The target was the neuraminyllactose-binding hemagglutinin of Helicobacter, with the sequence: MWWRVVLLGAFLVGCKNDVFTLPYLNFTYKSAPVKDKPDLGNLVVAPAQVEFSREFLPKYYQKRYTKGLQEGIAKVLGNRGYQVILPTKKNPNKDPNALQATITGSIHFAFQNTPSDLKAIKAMLKATHNDYLEPARVLRMLEIQAHFKVCEGSICQIIAQIIYAPILKANPIDSDPNERGGPNQSYNNAIIEGLNRLYQKSLKDLENQLQNQLQPVRTNDVI

The starting binder was a nanobody, numbered sequentially along its chain: QVQLQESGGGVVGPGGSLRLACAFSGRINSRWEMAWFRQTPGEERDFVAAIILNNGFPSYGDFVEGRFTITRDNAKNTVNLQMNFLKPEDTADYYCAADRMGSDSDDFDYWGQGTQVTVSS

Structure prediction before any mutation:
């Protein structure tokens, strides 16, 4: 029994994310339940237009994240009572009278120096919701500033977010200079982690703003 | 001028491994992004992987599922794709592509001639 437990533990560690190290962009978001949704008709959500201020992120990840934002925002909008339409080049729009939604925005990356004092790093980690980390492990902080404008026709919501993701000191035992990304694998990991946090917080912010709006009265309120 | 030369394609059994290489020359430098795409006959090209030459930041298509690793070798001016746990569905022509960072283009501007990967049972 002990041998099997040790083998399973070693096997899991050997096959874990350490071999396939880069975290993935994660576009899951759990919307709050909405009861008695009105029928608001069709909503066409145009492809999002998002500018990235620095060339840290590969084109594929920029496109992937922009697409993920469009899809996630469309789900949040649809949860209000719309049937959401995501147009493609081959099927641009099936309902010419559908309300149009647009998504524009920007994402800026900055690397922030950390204090040299471990107590100051610990306070910073707590203030940025990273207090699960040992202060001695932190190399730098990644700051992500994002601004999105989400419009349902002419009515728009503004999402402004600042995310802090720690950049960790490299693990010297598992590092391979030819296998590491850029200047440091942990920079790339912090960028992906930060983008995943940004996604969750942005969709939550949008959902909260939409819940604070008066919902239009539609035909489903009159039988 | 930009030149891209793929190598390392071949035939392998399911679960096997292959390592593709893309040798590049010309104006390609640290301010460029290199990529692998694949294509089966009658289908559009699928994104496989990309890497920024300056910082080595990789990206992967969803179907990769941790099976492939893209790396760069600055001393040899190559970008490599280590392909593990190959499936018959990975059978395709694999293309190296290159583009300058900061380009407004959604596509890669430069392409190699491709190398065939066949995974047969």
């Amino acid at each position: 029994m002990w041998w099997r437990v040790v083998l399973l533990g070693a096997f899991l560690v050997g096959c874990k994310n350490d071999v396939f190290t880069l975290p993935y962009l994660n576009f899951t978001y759990k919307s709050a339940p909405v009861k008695d949704k009105p029928d608001l008709g069709n909503l066409v959500v145009a492809p999002a237009q998002v500018e990235f201020s620095r060339e840290f992120l590969p084109k594929y990840y920029q496109k992937r994240y922009t697409k993920g934002l469009q899809e996630g925002i469309a789900k949040v909008l649809g949860n209000r009572g719309y049937q959401v339409i995501l147009p493609t080049k081959k099927n641009p729009n099936k309902d010419p009278n559908a309300l149009q939604a647009t998504i524009t925005g920007s994402i800026h990356f900055a690397f922030q120096n950390t204090p040299s004092d471990l107590k100051a790093i610990k306070a910073m980690l707590k203030a940025t919701h990273n207090d699960y980390l040992e202060p001695a492990r932190v190399l730098r902080m990644l700051e992500i500033q994002a601004h999105f404008k989400v419009c349902e026709g002419s009515i728009c919501q503004i999402i402004a977010q600042i995310i802090y993701a720690p950049i960790l000191k490299a693990n010297p035992i598992d590092s391979d200079p030819n296998e590491r990304g850029g200047p440091n694998q942990s920079y790339n990991n912090a960028i992906i982690e930060g983008l995943n946090r940004l996604y969750q917080k942005s969709l939550k912010d949008l959902e909260n703003q939409l819940q604070n709006q008066l919902q239009p009265v539609r035909t489903n309120d009159v039988i | 001028q930009v030149q891209l030369q793929e190598s390392g394609g071949g035939v392998v059994g399911p679960g096997g491994s292959l390592r593709l290489a893309c040798a590049f020359s010309g104006r390609i430098n640290s301010r460029w992004e290199m990529a692998w795409f694949r294509q089966t006959p009658g289908e559009e090209r699928d994104f496989v992987a990309a890497i920024i030459l300056n910082n080595g930041f990789p990206s992967y298509g969803d179907f990769v599922e941790g099976r492939f690793t893209i790396t760069r070798d600055n001393a040899k001016n190559t970008v490599n794709l280590q392909m593990n746990f190959l499936k018959p569905e990975d059978t395709a022509d694999y293309y190296c592509a290159a583009d300058r960072m900061g380009s407004d283009s959604d596509d890669f501007d430069y392409w190699g001639q491709g190398t065939q990967v066949t995974v047969s049972s």

All structures and binding effects described here were inferred by computation rather than observed.

The first mutant combined F57W, S103D and D106R. Binder F57, in CDR2, lay against target L57, P58, Y61, N188, I191 and I192; in CDR3, S103 grazed target K59 and the D106 backbone hydrogen-bonded to target K63. In summary, the prediction was a setback. No reliable pose emerged, so the effect of the larger ring could not be separated from those of the charge changes.

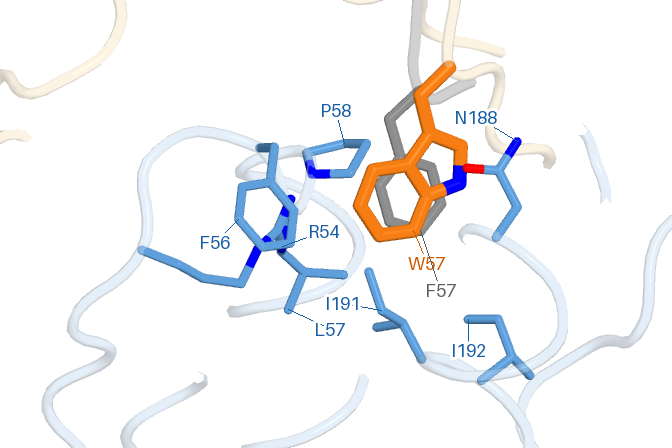
F57W near target L57, P58, I191 and I192, with the old side chain gray, the new one orange and target residues blue. These views use one predicted model apiece and draw its polar contacts as dashes; the discussion ignores those that don't recur across predictions.

R31S and S103I replaced a CDR1 arginine salt-bridged to target E55 and the serine beside target K59. Put simply, this binder was predicted to stick less tightly than the starting design. Its placement was uncertain, although the missing charge pair may have contributed.

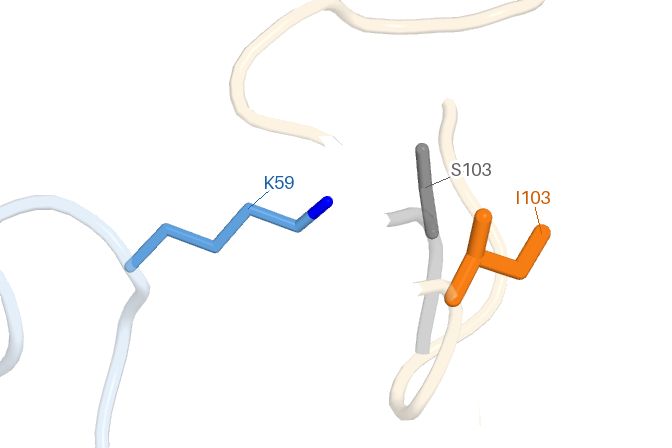
S103I beside target K59.

M34V, I52L and F57M came together. Binder M34 had no steady target contact, I52 rested on target L57 and P58, and F57 covered the largely hydrophobic patch around target I191. The mutant outperformed the running best in the calculations, and all three mutations were carried forward. V34 remained off the interface, L52 added target F56, and M57 kept target P58, N188, I191 and I192 while leaving L57 and Y61. The reshaped CDR2 side chains may have fitted this surface better, but no mutation could be credited individually.

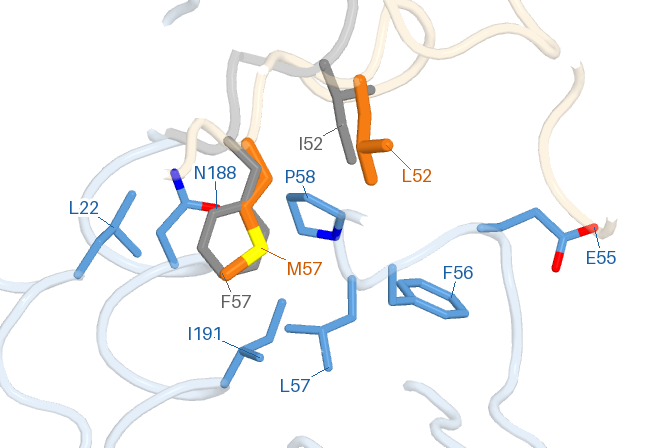
F57M and I52L among target F56, L57, P58, N188 and I191.

G56A and F108I altered a CDR2 glycine that skimmed target N184 and N188 and a CDR3 ring resting on target K59. With this pair, predicted binding weakened sharply, and no dependable complex was modelled. Crowding at the glycine and loss of the flat ring were both plausible causes.

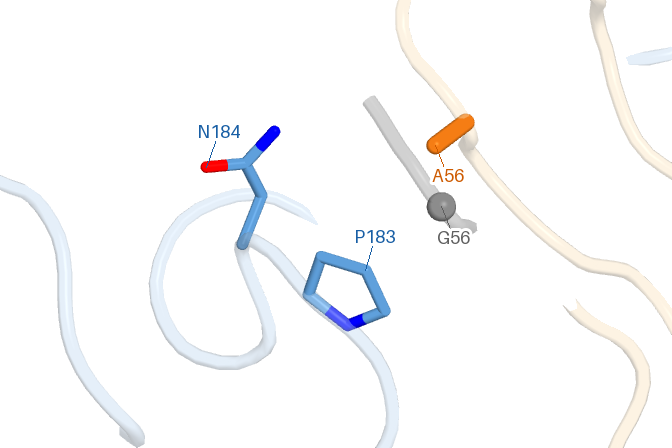
G56A near target P183 and N184.

E33D shortened a CDR1 glutamate that touched target P58 and K59 and hydrogen-bonded to the K59 backbone. The computed result was a large setback, with no settled pose. Because the charge was preserved, reach probably mattered: aspartate, one methylene shorter, may have fallen short of the backbone.

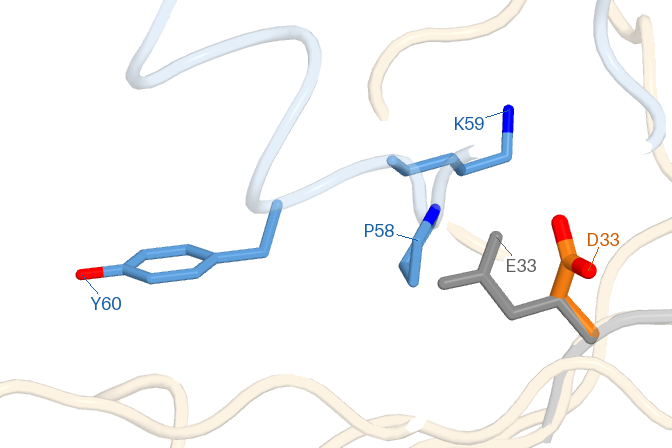
E33D overlaid on the earlier pose, with target P58, K59 and Y60.

L52Y put an aromatic ring where the binder's leucine met target F56, L57 and P58. This binder was expected to stick far less tightly. It could not be placed reliably, perhaps because tyrosine was too bulky for the space against that loop.

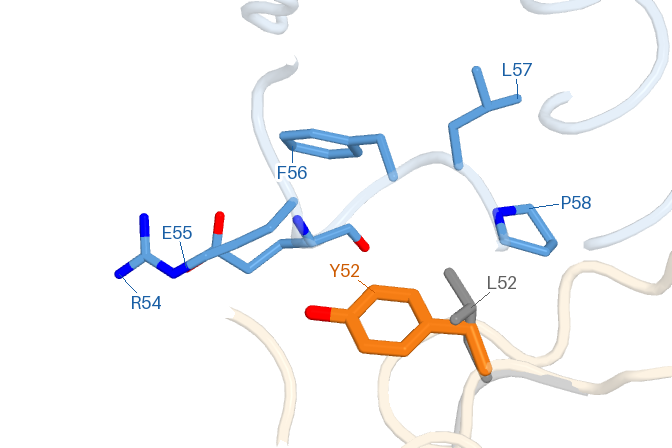
L52Y overlaid on the earlier pose, with target F56, L57 and P58.

The next mutant carried G56S, M101D and G102A. Binder M101, in CDR3, lay against target E55, while G56 lightly touched target N184 and N188 and G102 brushed target R54. It was predicted to underperform the running best by a wide margin, and its contacts were unresolved. Aspartate might have repelled target E55, and replacing either glycine might have restricted its loop.

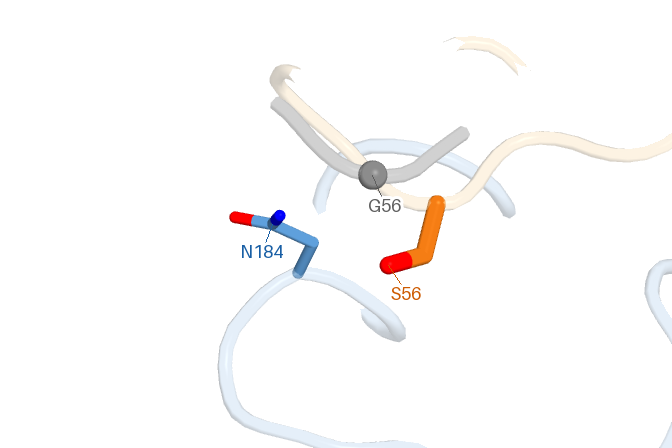
G56S beside target N184.

S59I and F108P replaced a CDR2 serine that met target P58, Y60 and Y61 and the ring over target K59. With these mutations, modelled binding weakened. In a shifted pose, I59 contacted target Y60, Y61 and R64, whereas P108 scarcely reached target K59 and Y60. Binder E33, A35 and F37 gained contact with target Y60, but L52 lost its packing against target L57, as did D99 against target K59. The gains apparently did not repay the looser hold on the lysine and the adjoining loop.

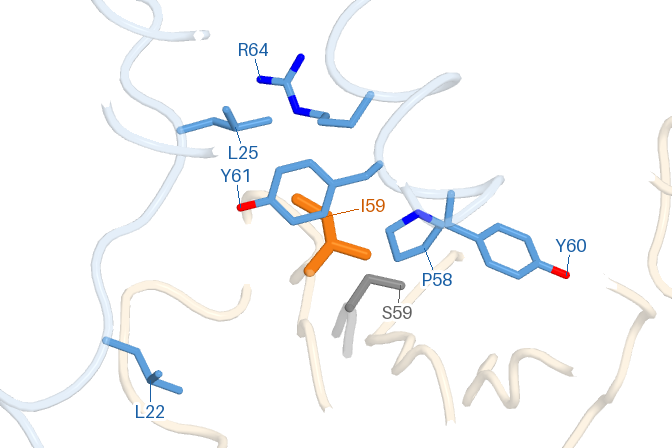
S59I among target P58, Y60, Y61 and R64.

S103N and F108L changed two binder neighbours of target K59, the first marginal and the second closely packed. The prediction amounted to a severe setback, without a trustworthy pose. Leucine may have supported the lysine's hydrocarbon stem less well than a ring did, although the asparagine could also have been responsible.

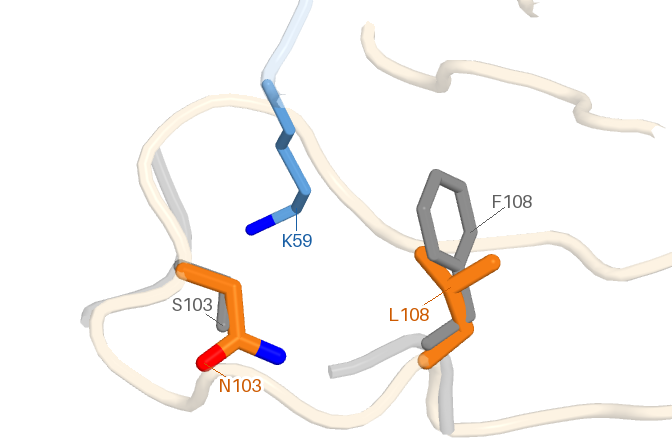
F108L and S103N overlaid on the earlier pose, with target K59.

G56F alone placed a large side chain at the binder glycine bordering target N184 and N188. In simple terms, the binder was predicted to hold on much less tightly, and no clear binding mode was found. Together with the alanine and serine mutants, this suggested that the position had little room or needed glycine's backbone freedom.

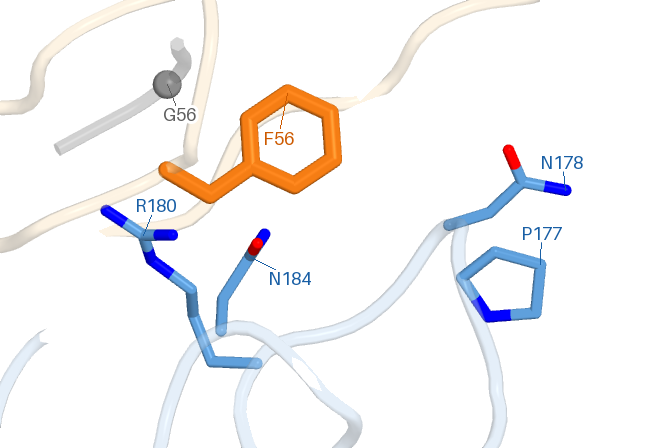
G56F near target P177, N178, R180 and N184.

D99Y replaced the CDR3 aspartate that lay against target K59 and formed a salt bridge with it. The binder bearing it fell far below the running best in the calculations. Its geometry was uncertain, but a bulky ring could have displaced the lysine from its polar partners.

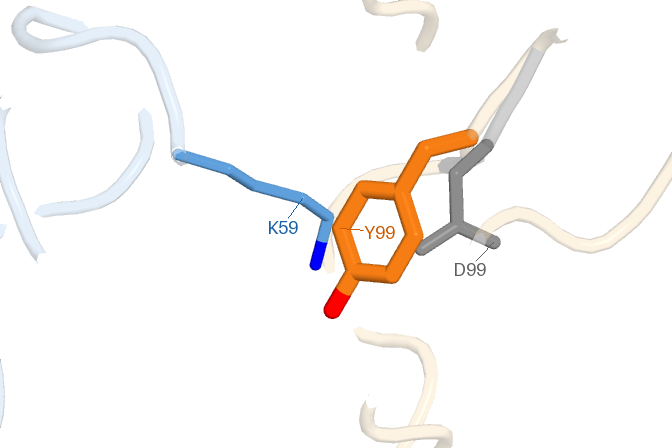
D99Y overlaid on the earlier pose, with target K59.

E33A, M57W and S59F altered three binder residues surrounding target P58. E33 also bonded to the target K59 backbone, M57 met target N188, I191 and I192, and S59 touched target Y60 and Y61. With all three, computed binding weakened greatly, leaving no credible pose. The lost hydrogen bond, the added bulk or both could have accounted for this.

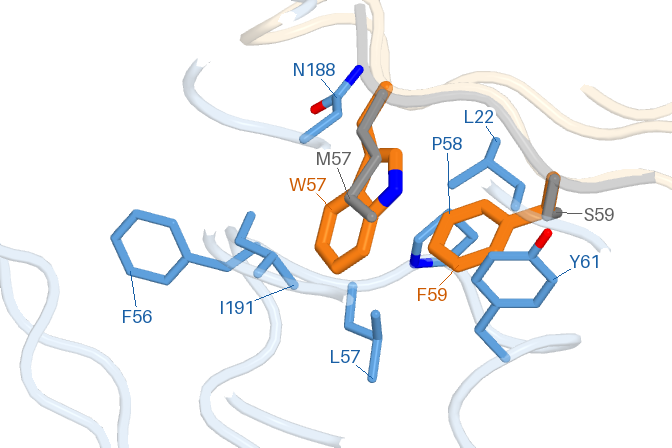
M57W and S59F overlaid on the earlier pose, with target P58, Y61, N188 and I191.

F108Y added a hydroxyl to the binder ring lying on target K59. The predicted result was an improvement, and this mutant became the running best. Y108 kept the lysine contact as the pose shifted: binder F37 met target Y60, and binder N55 and S59 hydrogen-bonded to the backbones of target F56 and Y61, respectively. The benefit may therefore have come from reseating the interface while preserving the ring.

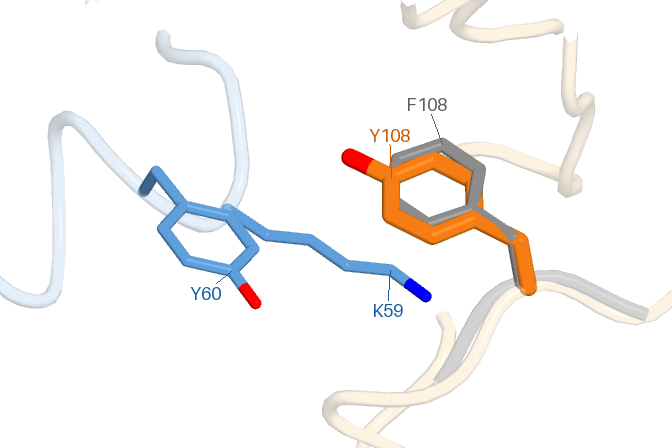
F108Y with target K59 and Y60, the old binder overlaid on the new pose.

E33N and M57R changed the glutamate bonded to the target K59 backbone and the methionine now touching target L57, P58, N188, I191 and I192. Put simply, the pair was expected to make the binder stick far less tightly. No firm pose was obtained; asparagine may have lacked the necessary reach, and arginine would have brought charge onto a mostly nonpolar patch.

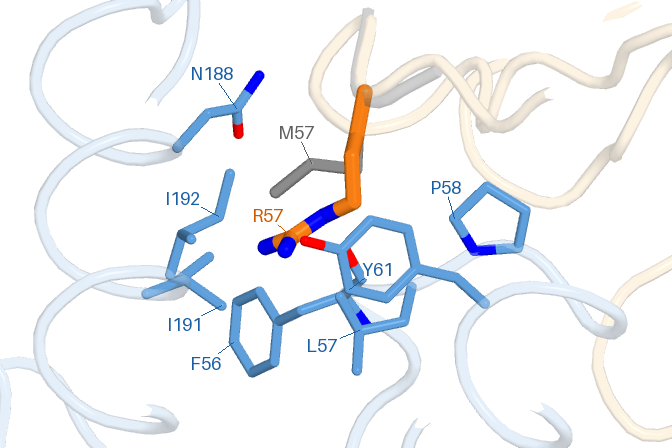
M57R overlaid on the earlier pose, with target L57, P58, I191 and I192.

E33F exchanged the same binder glutamate, beside target P58 and K59, for an aromatic residue. The mutant was predicted to underperform the running best severely and could not be positioned with confidence. The phenylalanine side chain could not accept the backbone hydrogen bond, which probably contributed.

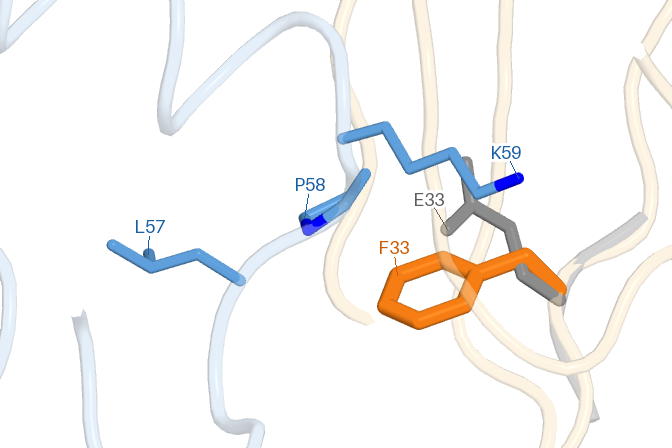
E33F overlaid on the earlier pose, with target L57, P58 and K59.

D99S and D104S removed two CDR3 charges. D99 was salt-bridged to target K59, whereas D104 had no consistent target partner. With this pair, predicted binding improved, and both mutations were kept. S99 hydrogen-bonded to target K59, and S104 still made no steady contact. A small polar partner thus seemed sufficient for the lysine, unlike the bulky tyrosine tried earlier, but the contacts did not explain the gain or show which mutation produced it.

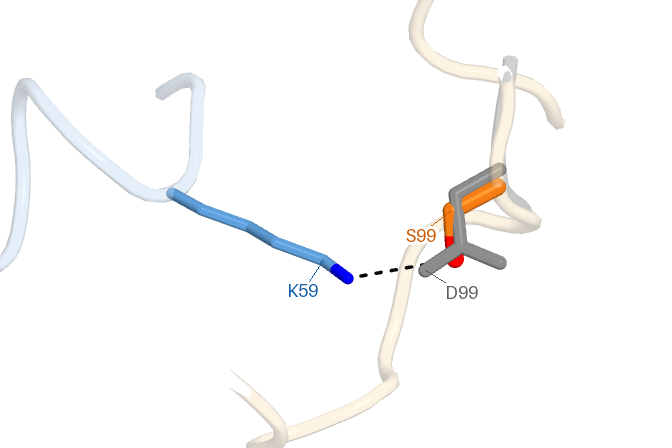
D99S beside target K59.

S59A, G102I and D106A were introduced together. Binder S59 touched target P58 and bonded to the target Y61 backbone, G102 grazed target E55, and D106 formed a salt bridge with target K63. The calculations indicated a major setback and gave no reliable complex. Losing two polar interactions was a likely cause, although bulk at the glycine could have added to it.

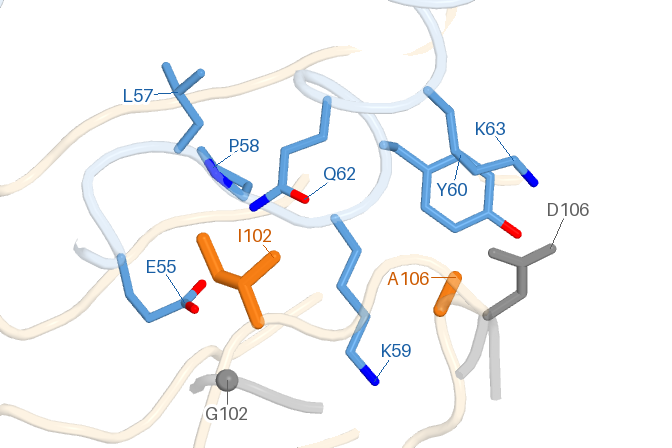
G102I and D106A overlaid on the earlier pose, with target E55, K59 and K63.

The best design overall carried M34V, I52L, F57M, D99S, D104S and F108Y. It had a confidently modelled interface and was predicted to bind far better than the starting nanobody. Its sequence was: QVQLQESGGGVVGPGGSLRLACAFSGRINSRWEVAWFRQTPGEERDFVAAILLNNGMPSYGDFVEGRFTITRDNAKNTVNLQMNFLKPEDTADYYCAASRMGSSSDDYDYWGQGTQVTVSS

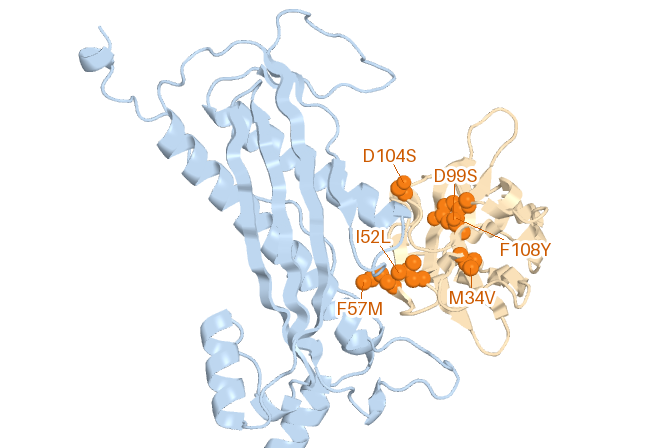
The final complex, with the target pale blue, the binder pale orange and side chains differing from the start as orange spheres.

Taken together, the predictions favored a binder that surrounded target K59, with glutamate at binder position 33 reaching its backbone, a small polar residue at 99, and an aromatic ring at 108, preferably tyrosine, which also met target Y60 in the final model. They favored moderately sized hydrophobic side chains in CDR2, with L52 against target F56, L57 and P58 and M57 extending to the helix bearing target I191 and I192. Around this core, framework F37 and F47 rested on target Y60, binder N55 and S59 bonded to the target backbone, and binder D62 and D106 paired with target R64 and K63.

The predictions most clearly disfavored replacing binder E33 or placing aromatic bulk at binder positions 52, 56 or 99. On the weaker evidence of combined mutations, they also discouraged even small substitutes for G56, tryptophan or arginine at 57, replacement of S59 or D106, and loss of the ring at 108.